Engineer: A phenylalanine near the target's C-terminal end lies against a cluster of hydrophobic binder side chains. The target is a response regulator from Rhizobium, possibly one domain of it, and the binder is a 66-residue minibinder.

Target: MGDTVDGQQKLIDVLLIDDDPTEYEIIQYKLKKVDSHNVAVDFVCTLDAGLEKLAERNYDIILIDNMLPPHNDFRQTVPLIRRARYIGPVGIISSDISSNYFQSFGEFGADFRMSKQEVDARSLRYIFNEFTRDNSVPFDEDV

Starting binder: MSLKEFAERLIEQLDRGIITEEEAERRLEAFVRRNGVGPGSMFEFVANFWLRQIRYAGEAVRARRR

Predicted starting complex, target first:
């Protein structure tokens, strides 16, 4: 747990829901390599634990593994995240996003999908910069 | 102006009752067409996210009017 970096930027909080802790270690490593100390990732292994976290605090971004026992896939998990009244970005991560049902991710409340292979420092930085709803800018700085 | 900055301004206008949800969605879609890339790009996903945010803001406005 780190202190808030300088008052110019807000700490960006990410919730990772993935039953494989190796994925957390990989993401942490990739974030550390880009000096992303204003990005914090909380990790939980189950949807229920993730919902408990959402009841306790806000997150700027949720990343959820498609295969998350006891649930079959995002069609069962993402609606539950939305029923918990989370309005921020929800991204589905998976080792394989080729199945036809992934095309319907928006209907179930998710905002993007990506393969775990594509999850890296650049893609996470883009997601944090473009999908973060928070009021980040006090006034229009530079166009 | 970035897509995010544009969408945030639309949401502010919607929250203040200056425009309707339908108008905000139309304006965002037009912005995306002028500045967007082909379907399936990450830009498309960002655009869809902000359309969802506009819908949430519209729901909040309607709930307050009741």
């Amino acid at each position: 747990m780190g202190d808030t970096v300088d008052g110019q930027q807000k700490l960006i909080d990410v919730l990772l829901i993935d039953d494989d802790p190796t994925e957390y270690e990989i993401i942490q490593y990739k974030l550390k390599k880009v000096d992303s100390h204003n990005v914090a990732v909380d990790f939980v292994c189950t949807l229920d634990a993730g919902l408990e976290k959402l009841a306790e605090r806000n997150y700027d971004i949720i990343l959820i593994d498609n295969m998350l026992p006891p649930h079959n896939d995002f069609r069962q998990t993402v609606p539950l995240i939305r029923r918990a009244r989370y309005i921020g970005p929800v991204g589905i991560i998976s080792s394989d996003i080729s199945s036809n049902y992934f095309q319907s991710f928006g209907e179930f409340g998710a905002d993007f999908r990506m393969s775990k292979q594509e999850v890296d420092a650049r893609s996470l930085r883009y997601i944090f910069n473009e999908f973060t709803r928070d009021n980040s800018v006090p006034f229009d700085e530079d166009v | 102006m970035s897509l995010k900055e544009f969408a945030e301004r639309l949401i502010e206008q919607l929250d203040r009752g200056i425009i309707t949800e339908e108008e905000a969605e139309r304006r965002l879609e037009a912005f995306v067409r002028r500045n967007g890339v082909g379907p399936g790009s990450m830009f498309e996903f960002v655009a869809n996210f902000w359309l969802r945010q506009i819908r949430y803001a519209g729901e909040a406005v309607r709930a307050r009017r009741r």

How do they meet?

Analyst: All structures and outcomes here are computed, so they are plausible forecasts that no measurement has confirmed. That residue is target Phe131, touched by Met42, Val46 and Phe49 of binder helix 3. On the same helix, Trp50 hydrogen-bonds to the backbone of target Glu130, and Arg52 forms a salt bridge with target Asp111. Helix 1 adds polar contacts.

Engineer: Take I11L, V46A and Q53L together. Binder Ile11 in helix 1 grazes target Arg133. In helix 3, Val46 rests on target Glu130 and Phe131, and Gln53 hydrogen-bonds to the backbone of target Ile87. Would this variant outcompete its parent, the best design so far?

Analyst: Yes, it is predicted to, and it becomes the parent. Leu11 has no stable contact, Ala46 keeps Phe131, and Leu53 brushes Ile87 and Arg133. The binder shifts, bringing its Phe45 onto target Arg113 and letting its Arg52 hydrogen-bond to the backbones of target Ile87 and Gly88. A smaller residue at 46 may let the helix settle differently, but no mutation can be credited alone.

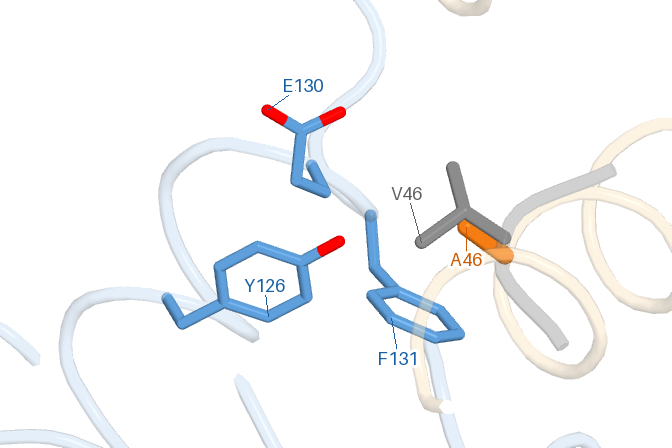
V46A, with the old side chain gray, the new one orange, and target Tyr126, Glu130 and Phe131 blue. Only one of the repeated predictions is pictured each time, with dashes for its possible hydrogen bonds; only those that persist from model to model count as bonds in the text.

Engineer: In helix 3, Phe45 touches target Phe105, Phe112, Arg113 and Phe131; Phe49 touches target Gly88, Pro89, Asp111 and Phe131; and Tyr56 touches target Ile87 and Val143. With F45E, F49Y and Y56A, is binding tightened or loosened?

Analyst: Greatly loosened, by the look of the prediction, which finds no reliable placement for the binder. A charge among aromatic rings, an added hydroxyl and a lost ring could each be responsible.

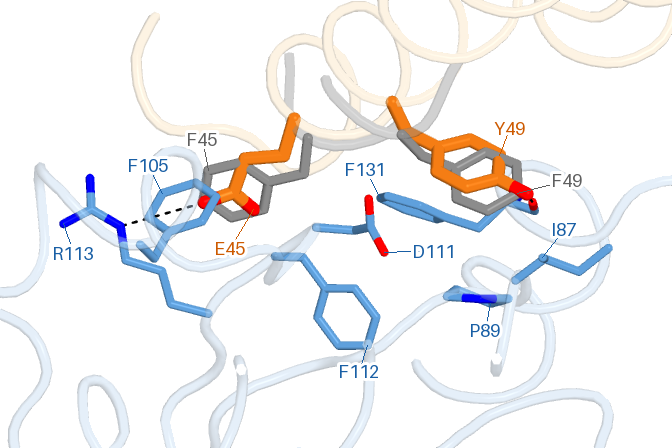
F49Y and F45E beside target Pro89, Phe105, Phe112 and Phe131.

Engineer: F49M alone replaces that ring between target Pro89 and Phe131. Identify its impact on binding strength.

Analyst: Predicted strength decreases sharply, and no convincing complex forms. Methionine is still hydrophobic, so this spot probably needs the flat, rigid shape of phenylalanine too.

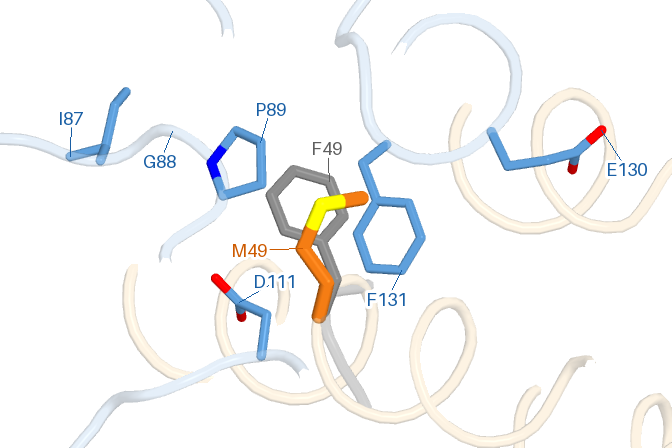
F49M laid onto the parent's pose, near target Gly88, Pro89, Asp111 and Phe131.

Engineer: Lys4 in helix 1 hydrogen-bonds to the backbone of target Thr132. Determine whether binding rises after K4L.

Analyst: No, it is expected to fall steeply, and the binder's position becomes uncertain. A leucine side chain cannot donate a hydrogen bond, which may leave helix 1 without an anchor.

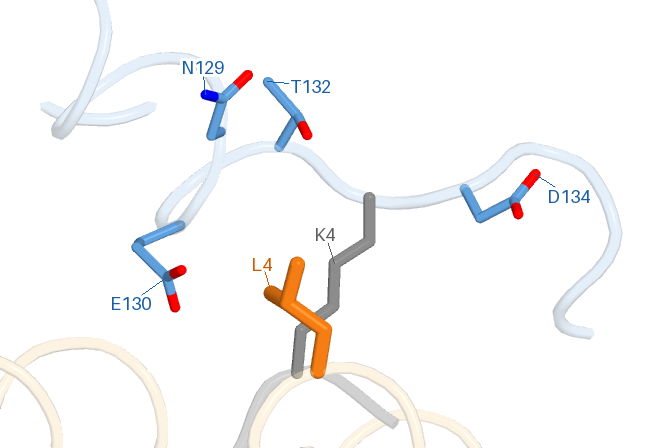
K4L laid onto the parent's pose, near target Glu130, Thr132 and Asp134.

Engineer: Glu8 in helix 1 hydrogen-bonds to the backbone of target Asp134, despite their like charges, and binder Ala46 sits on target Phe131. Say what E8A with A46N does to the interaction.

Analyst: It loosens the modelled interaction severely, leaving no dependable arrangement. Either the lost hydrogen bond or a polar amide pressed against Phe131 could account for that.

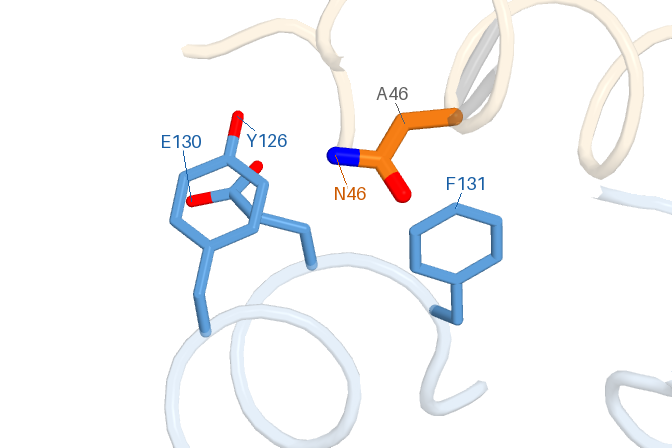
A46N laid onto the parent's pose, near target Tyr126, Glu130 and Phe131.

Engineer: Farther along helix 3, Ala57 has no lasting contact and Ala60 just reaches target Val143. Would the variant with A57L and A60I outcompete the parent?

Analyst: Yes, the prediction is that it would, and both mutations carry forward. Leu57 lies against target Phe139, as binder Leu11 now does, while Ile60 skims target Asp140. The larger side chains seem to build a hydrophobic ledge for Phe139 in the target's tail, though their shares are not separable.

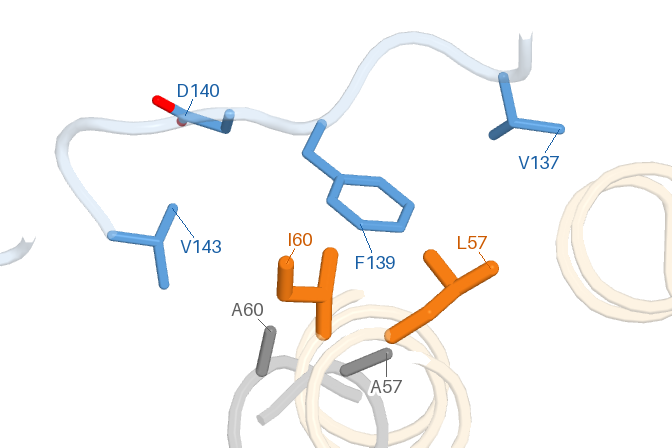
A57L and A60I beside target Val137, Phe139, Asp140 and Val143.

Engineer: Binder Ala46 still rests on target Phe131. With A46R, is binding tightened or loosened?

Analyst: Much loosened, as computed, with no trustworthy fit. Arginine might seem a partner for nearby target Glu130, but a long, charged side chain probably has no room against Phe131.

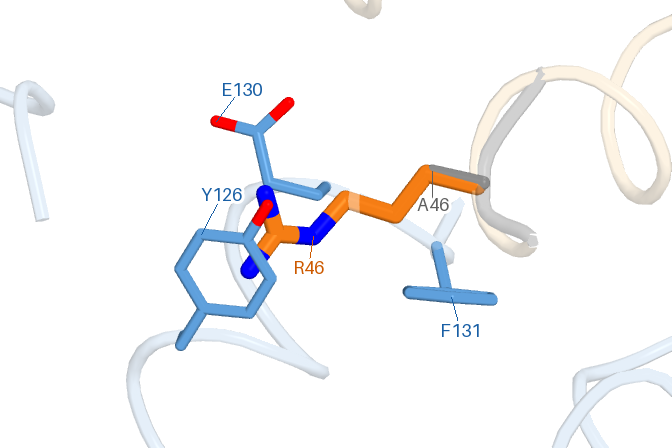
A46R laid onto the parent's pose, near target Tyr126, Glu130 and Phe131.

Engineer: Arg52 in helix 3 pairs with target Asp111 and bonds to the backbones of target Ile87 and Gly88, but lies near the positive target Arg82. Identify the impact of R52H.

Analyst: Binding strength is predicted to decrease greatly, and the binder finds no clear seat. Histidine is shorter and mostly neutral, so it likely cannot sustain that network, whatever repulsion it relieves.

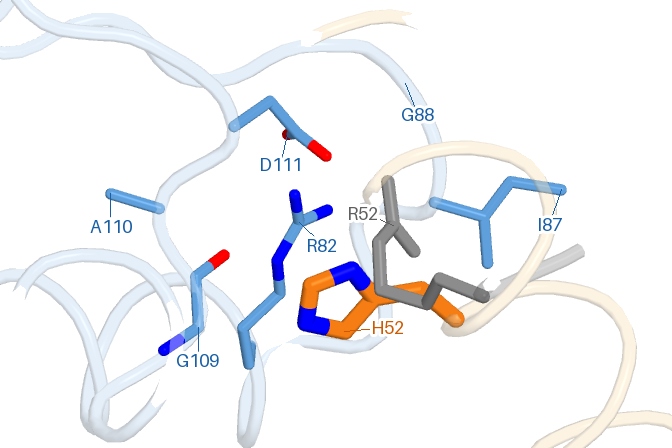
R52H beside target Arg82, Ile87, Gly88 and Asp111.

Engineer: Binder Leu11 touches target Phe139, and binder Arg52 holds that network. Binder Trp50 bonds to the backbone of target Glu130 and lies along target Thr132 and Arg133. Determine whether binding rises after L11W, W50Y and R52A.

Analyst: No, predicted binding falls a long way, with no credible docking. Losing Arg52 may be enough, given R52H, so this says little about the other two mutations.

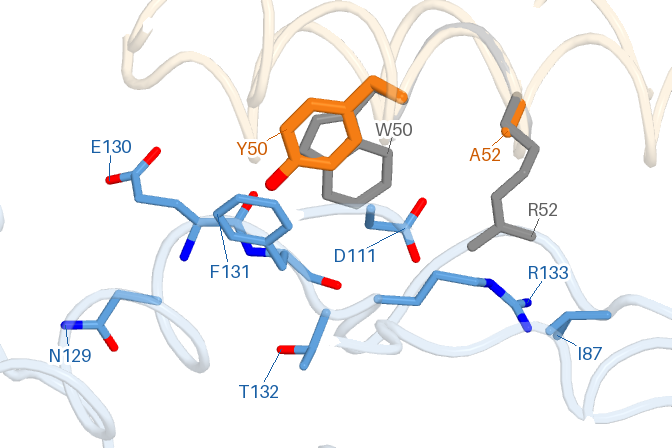
R52A and W50Y laid onto the parent's pose, near target Ile87, Asp111, Glu130 and Arg133.

Engineer: Asp15 in helix 1 touches target Val137. Binder Phe45 sits among the target's phenylalanines, and binder Trp50 holds the Glu130 backbone. Say what D15L, F45V and W50D do.

Analyst: They loosen the computed interaction drastically, and no definite pose remains. Shortening two large aromatic residues probably strips much of the packing from helix 3, and aspartate lacks tryptophan's hydrogen-bond donor. The individual costs are unknown.

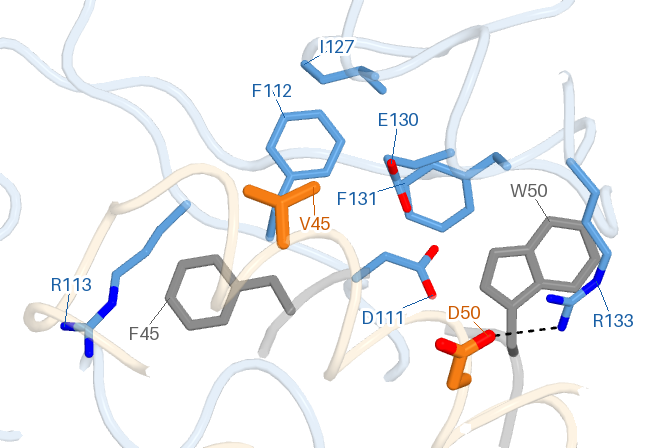
F45V and W50D beside target Phe112, Glu130, Phe131 and Arg133.

Engineer: Glu12 and Asp15 in helix 1 both touch target Val137, while binder Tyr56 spans target Ile87 and Phe139. Would a variant with E12Q, D15E and Y56N outcompete the parent?

Analyst: No, it is expected to lose. None of the new residues keeps a stable contact, binder Leu11 leaves Phe139, and binder Leu53 leaves target Arg133. Asparagine may be too small to bridge Ile87 and Phe139, though the helix 1 mutations could also release the tail.

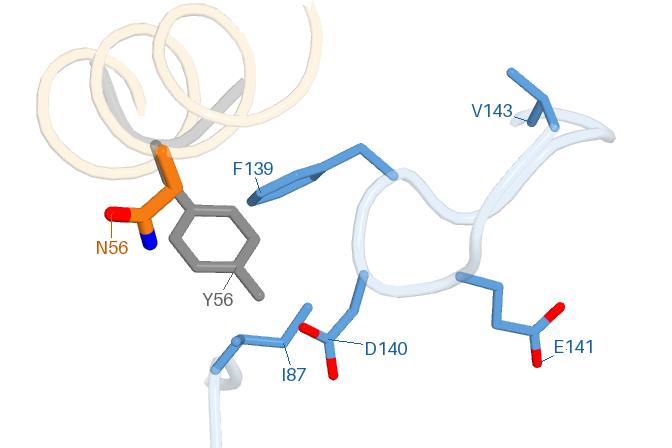
Y56N beside target Ile87, Phe139 and Asp140.

Engineer: Binder Phe45 contacts target Phe105, Phe112, Arg113 and Phe131. With F45M, is binding tightened or loosened?

Analyst: Tightened substantially in the prediction, and this variant becomes the parent. Met45 keeps Phe105, Phe112 and Arg113 but gives up Phe131. Binder Lys4 gains packing and a backbone hydrogen bond with target Glu130, while nearing the like charge of target Lys10. A flexible hydrophobic chain may fit this pocket better than a ring, letting helix 1 settle. The same substitution does the opposite at position 49.

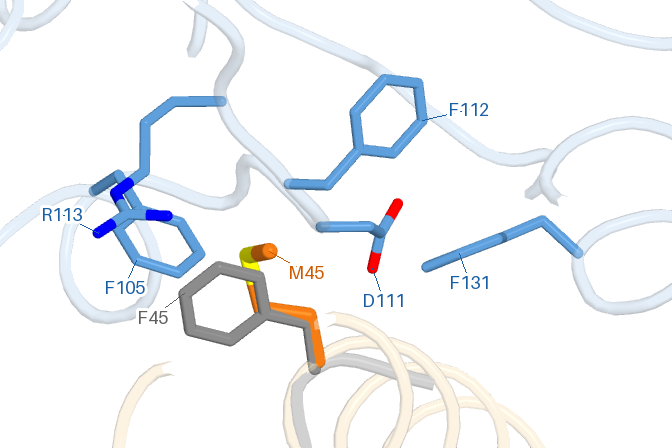
F45M beside target Phe105, Phe112, Arg113 and Phe131.

Engineer: Binder Tyr56 lies against target Ile87 and Phe139. Identify the impact of Y56E alone.

Analyst: Modelled binding strength decreases heavily. Glu56 only grazes Ile87, and binder Lys4 loses its new contacts with target Glu130. A carboxylate is likely a poor substitute for a broad ring between hydrophobic residues, especially near the target's acidic tail.

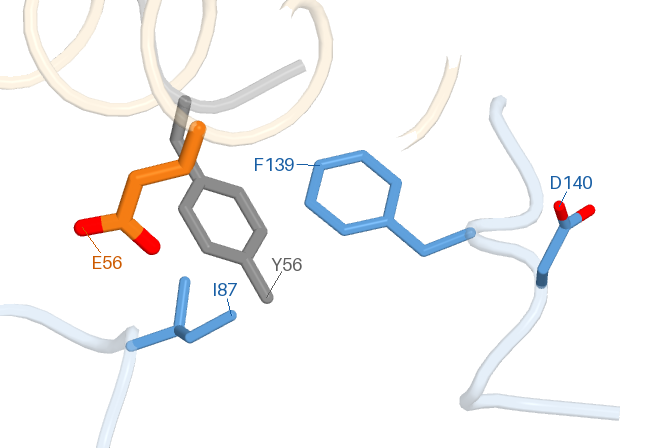
Y56E beside target Ile87, Phe139 and Asp140.

Engineer: Binder Glu12 now only brushes target Val137, and Phe43 in helix 3 lightly touches target Tyr126. Determine whether binding rises after E12R with F43A.

Analyst: No, it falls markedly in the prediction. Arg12 rests on Val137, Ala43 still brushes Tyr126, and binder Met45 gains target Phe131, but binder Lys4 loses target Glu130. These contacts do not readily explain so large a drop.

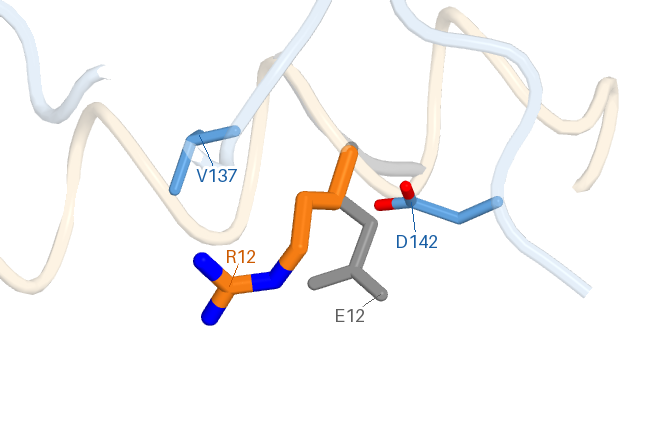
E12R beside target Val137 and Asp142.

Engineer: Now pair E12R, at that light contact with target Val137, with E21Q. Glu21 in helix 2 has no regular partner on the target. Say what these do.

Analyst: Nothing notable; the predicted interaction holds, and the parent stays. Arg12 touches Val137 and forms a salt bridge with target Asp134, while binder Lys4 loses its own bridge to Asp134 and a hydrogen bond to target Thr132. That looks like an even trade. It also points to F43A as the likelier problem in the previous variant, perhaps because Phe43 supports the binder's fold.

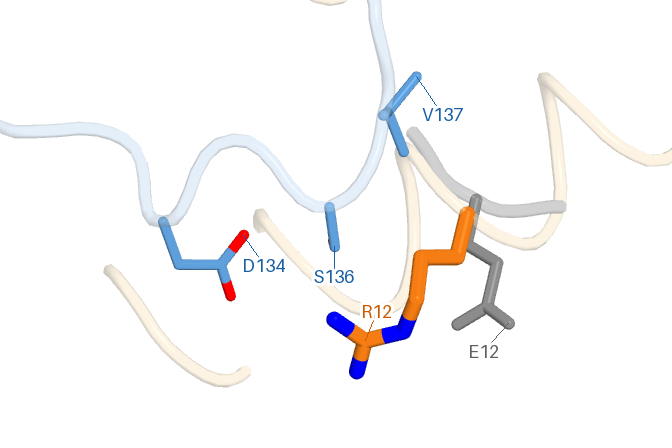
E12R beside target Asp134, Ser136 and Val137.

Engineer: Val37, in a binder loop, makes no persistent target contact. Would the V37I variant outcompete the parent?

Analyst: Plausibly not; they are modelled as evenly matched, so the parent is kept. Ile37 also stays off the target, where an extra carbon presumably matters little.

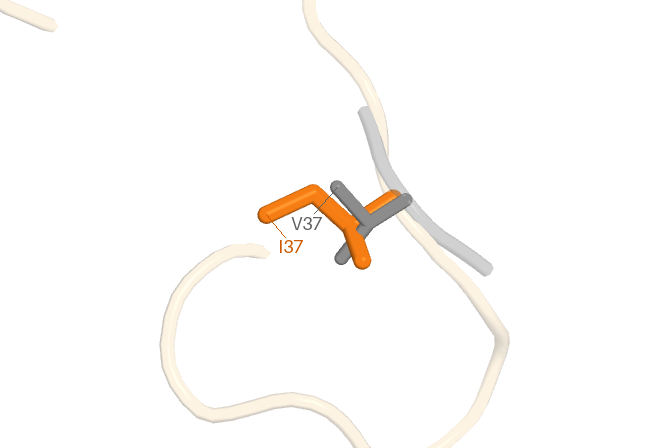
V37I, with no target residue close enough to be drawn.

Engineer: Binder Ser2, just before helix 1, skims target Glu130. Met42 in helix 3 nestles against target Tyr126, Ile127 and Phe131. With S2T and M42G, is binding tightened or loosened?

Analyst: Strongly loosened, going by the prediction, and the complex is no longer well defined. M42G is the likelier cause, since glycine removes the hydrophobic side chain and tends to destabilize helices, but S2T cannot be excluded.

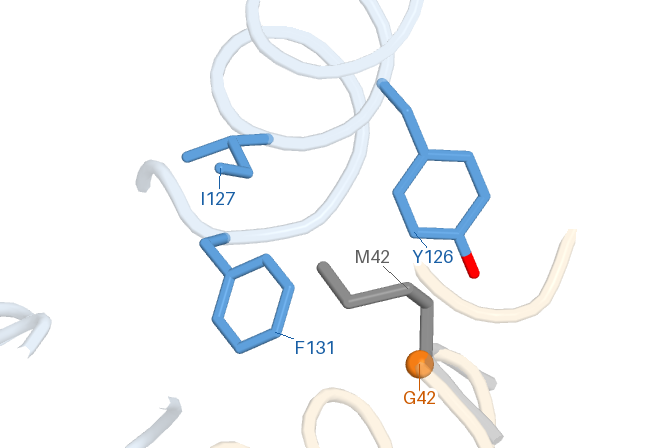
M42G laid onto the parent's pose, near target Tyr126, Ile127 and Phe131.

Engineer: Binder Lys4 engages target Glu130, Thr132 and Asp134, and binder Glu12 grazes target Val137. Binder Trp50 bonds to the Glu130 backbone and covers target Thr132 and Arg133. Identify the impact of K4A, E12F and W50H.

Analyst: Expected binding strength decreases greatly, and the binder shifts. Ala4 keeps only packing against Glu130, and Phe12 finds target Phe139. His50 retains the hydrogen bond but lies on target Phe131 instead. Despite some gains elsewhere, binder Glu8, Met42 and Met45 lose contacts with target Asp134, Ile127 and Arg113, respectively. Losing the lysine's polar bonds probably contributes, in line with K4L.

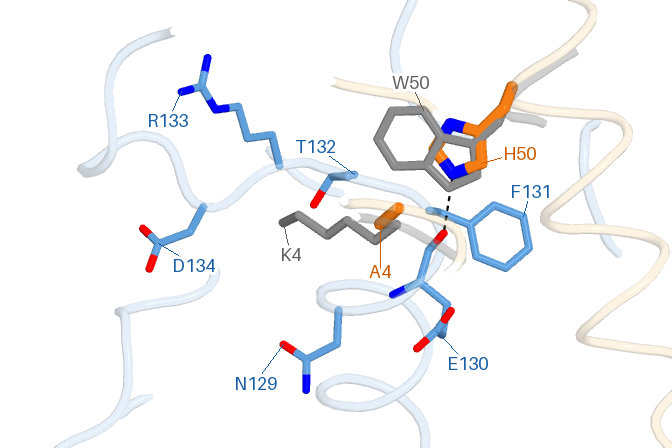
K4A and W50H beside target Glu130, Phe131, Thr132, Arg133 and Asp134.

Engineer: Binder Glu8 pairs with target Arg133 and bonds to the backbone of target Asp134. Binder Met42 contacts target Tyr126, Ile127 and Phe131, and binder Arg52 links target Asp111, Ile87 and Gly88. Determine whether binding rises after E8N, M42W and R52Q.

Analyst: No, computed binding falls far, with no reliable placement. The neutral amides cannot form salt bridges, and tryptophan may overfill methionine's space; any of these could be responsible.

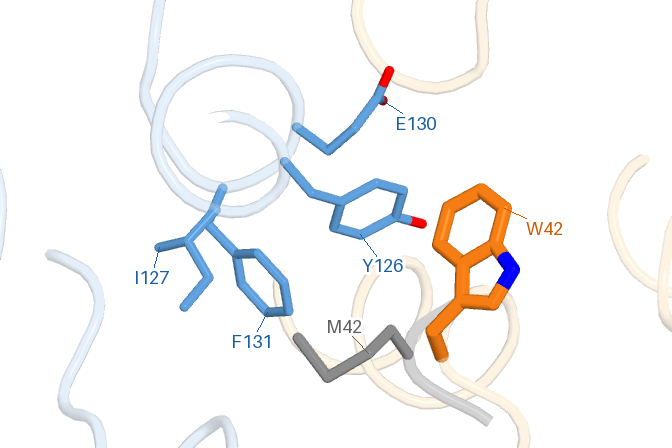
M42W laid onto the parent's pose, near target Tyr126, Ile127, Glu130 and Phe131.

Engineer: Which design comes out best overall?

Analyst: The one carrying I11L, F45M, V46A, Q53L, A57L and A60I. It is predicted to bind far better than the start, with a confidently modelled interface.

Final binder: MSLKEFAERLLEQLDRGIITEEEAERRLEAFVRRNGVGPGSMFEMAANFWLRLIRYLGEIVRARRR

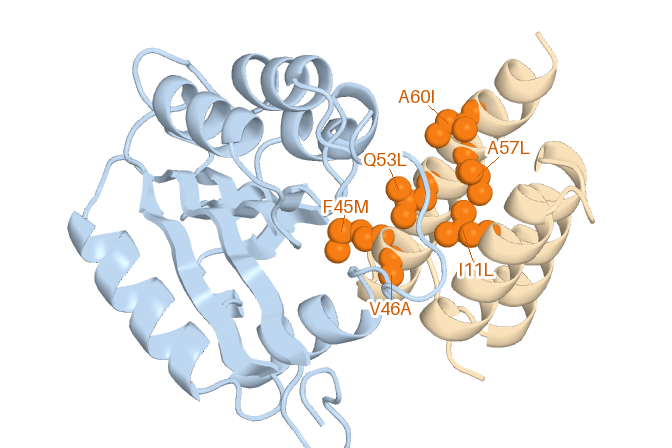
The whole final complex, with the target pale blue, the binder pale orange, and side chains that differ from the start as orange spheres.

Engineer: What does this target want from a binder?

Analyst: The predictions favor a hydrophobic face on helix 3 around target Phe131, with methionine at 42, a small residue such as alanine at 46, and phenylalanine at 49. At 45 they prefer flexible methionine against target Phe105 and Phe112. Farther along, they favor tyrosine at 56 and larger aliphatic residues at 57 and 60, gathered around target Phe139.

They also favor polar anchors around that face: binder Arg52 for target Asp111 and the backbones of Ile87 and Gly88, and binder Lys4 for target Glu130, Thr132 and Asp134. Binder Trp50, Glu8 and Phe43 look worth keeping, though their evidence, like that for Met42, comes only from combined mutations.

They disfavor a long, charged residue at 46, an acid at 56, loss of the ring at 49, and replacement of Lys4 or Arg52 with shorter, uncharged side chains. Conservative mutations away from the interface are expected to gain little.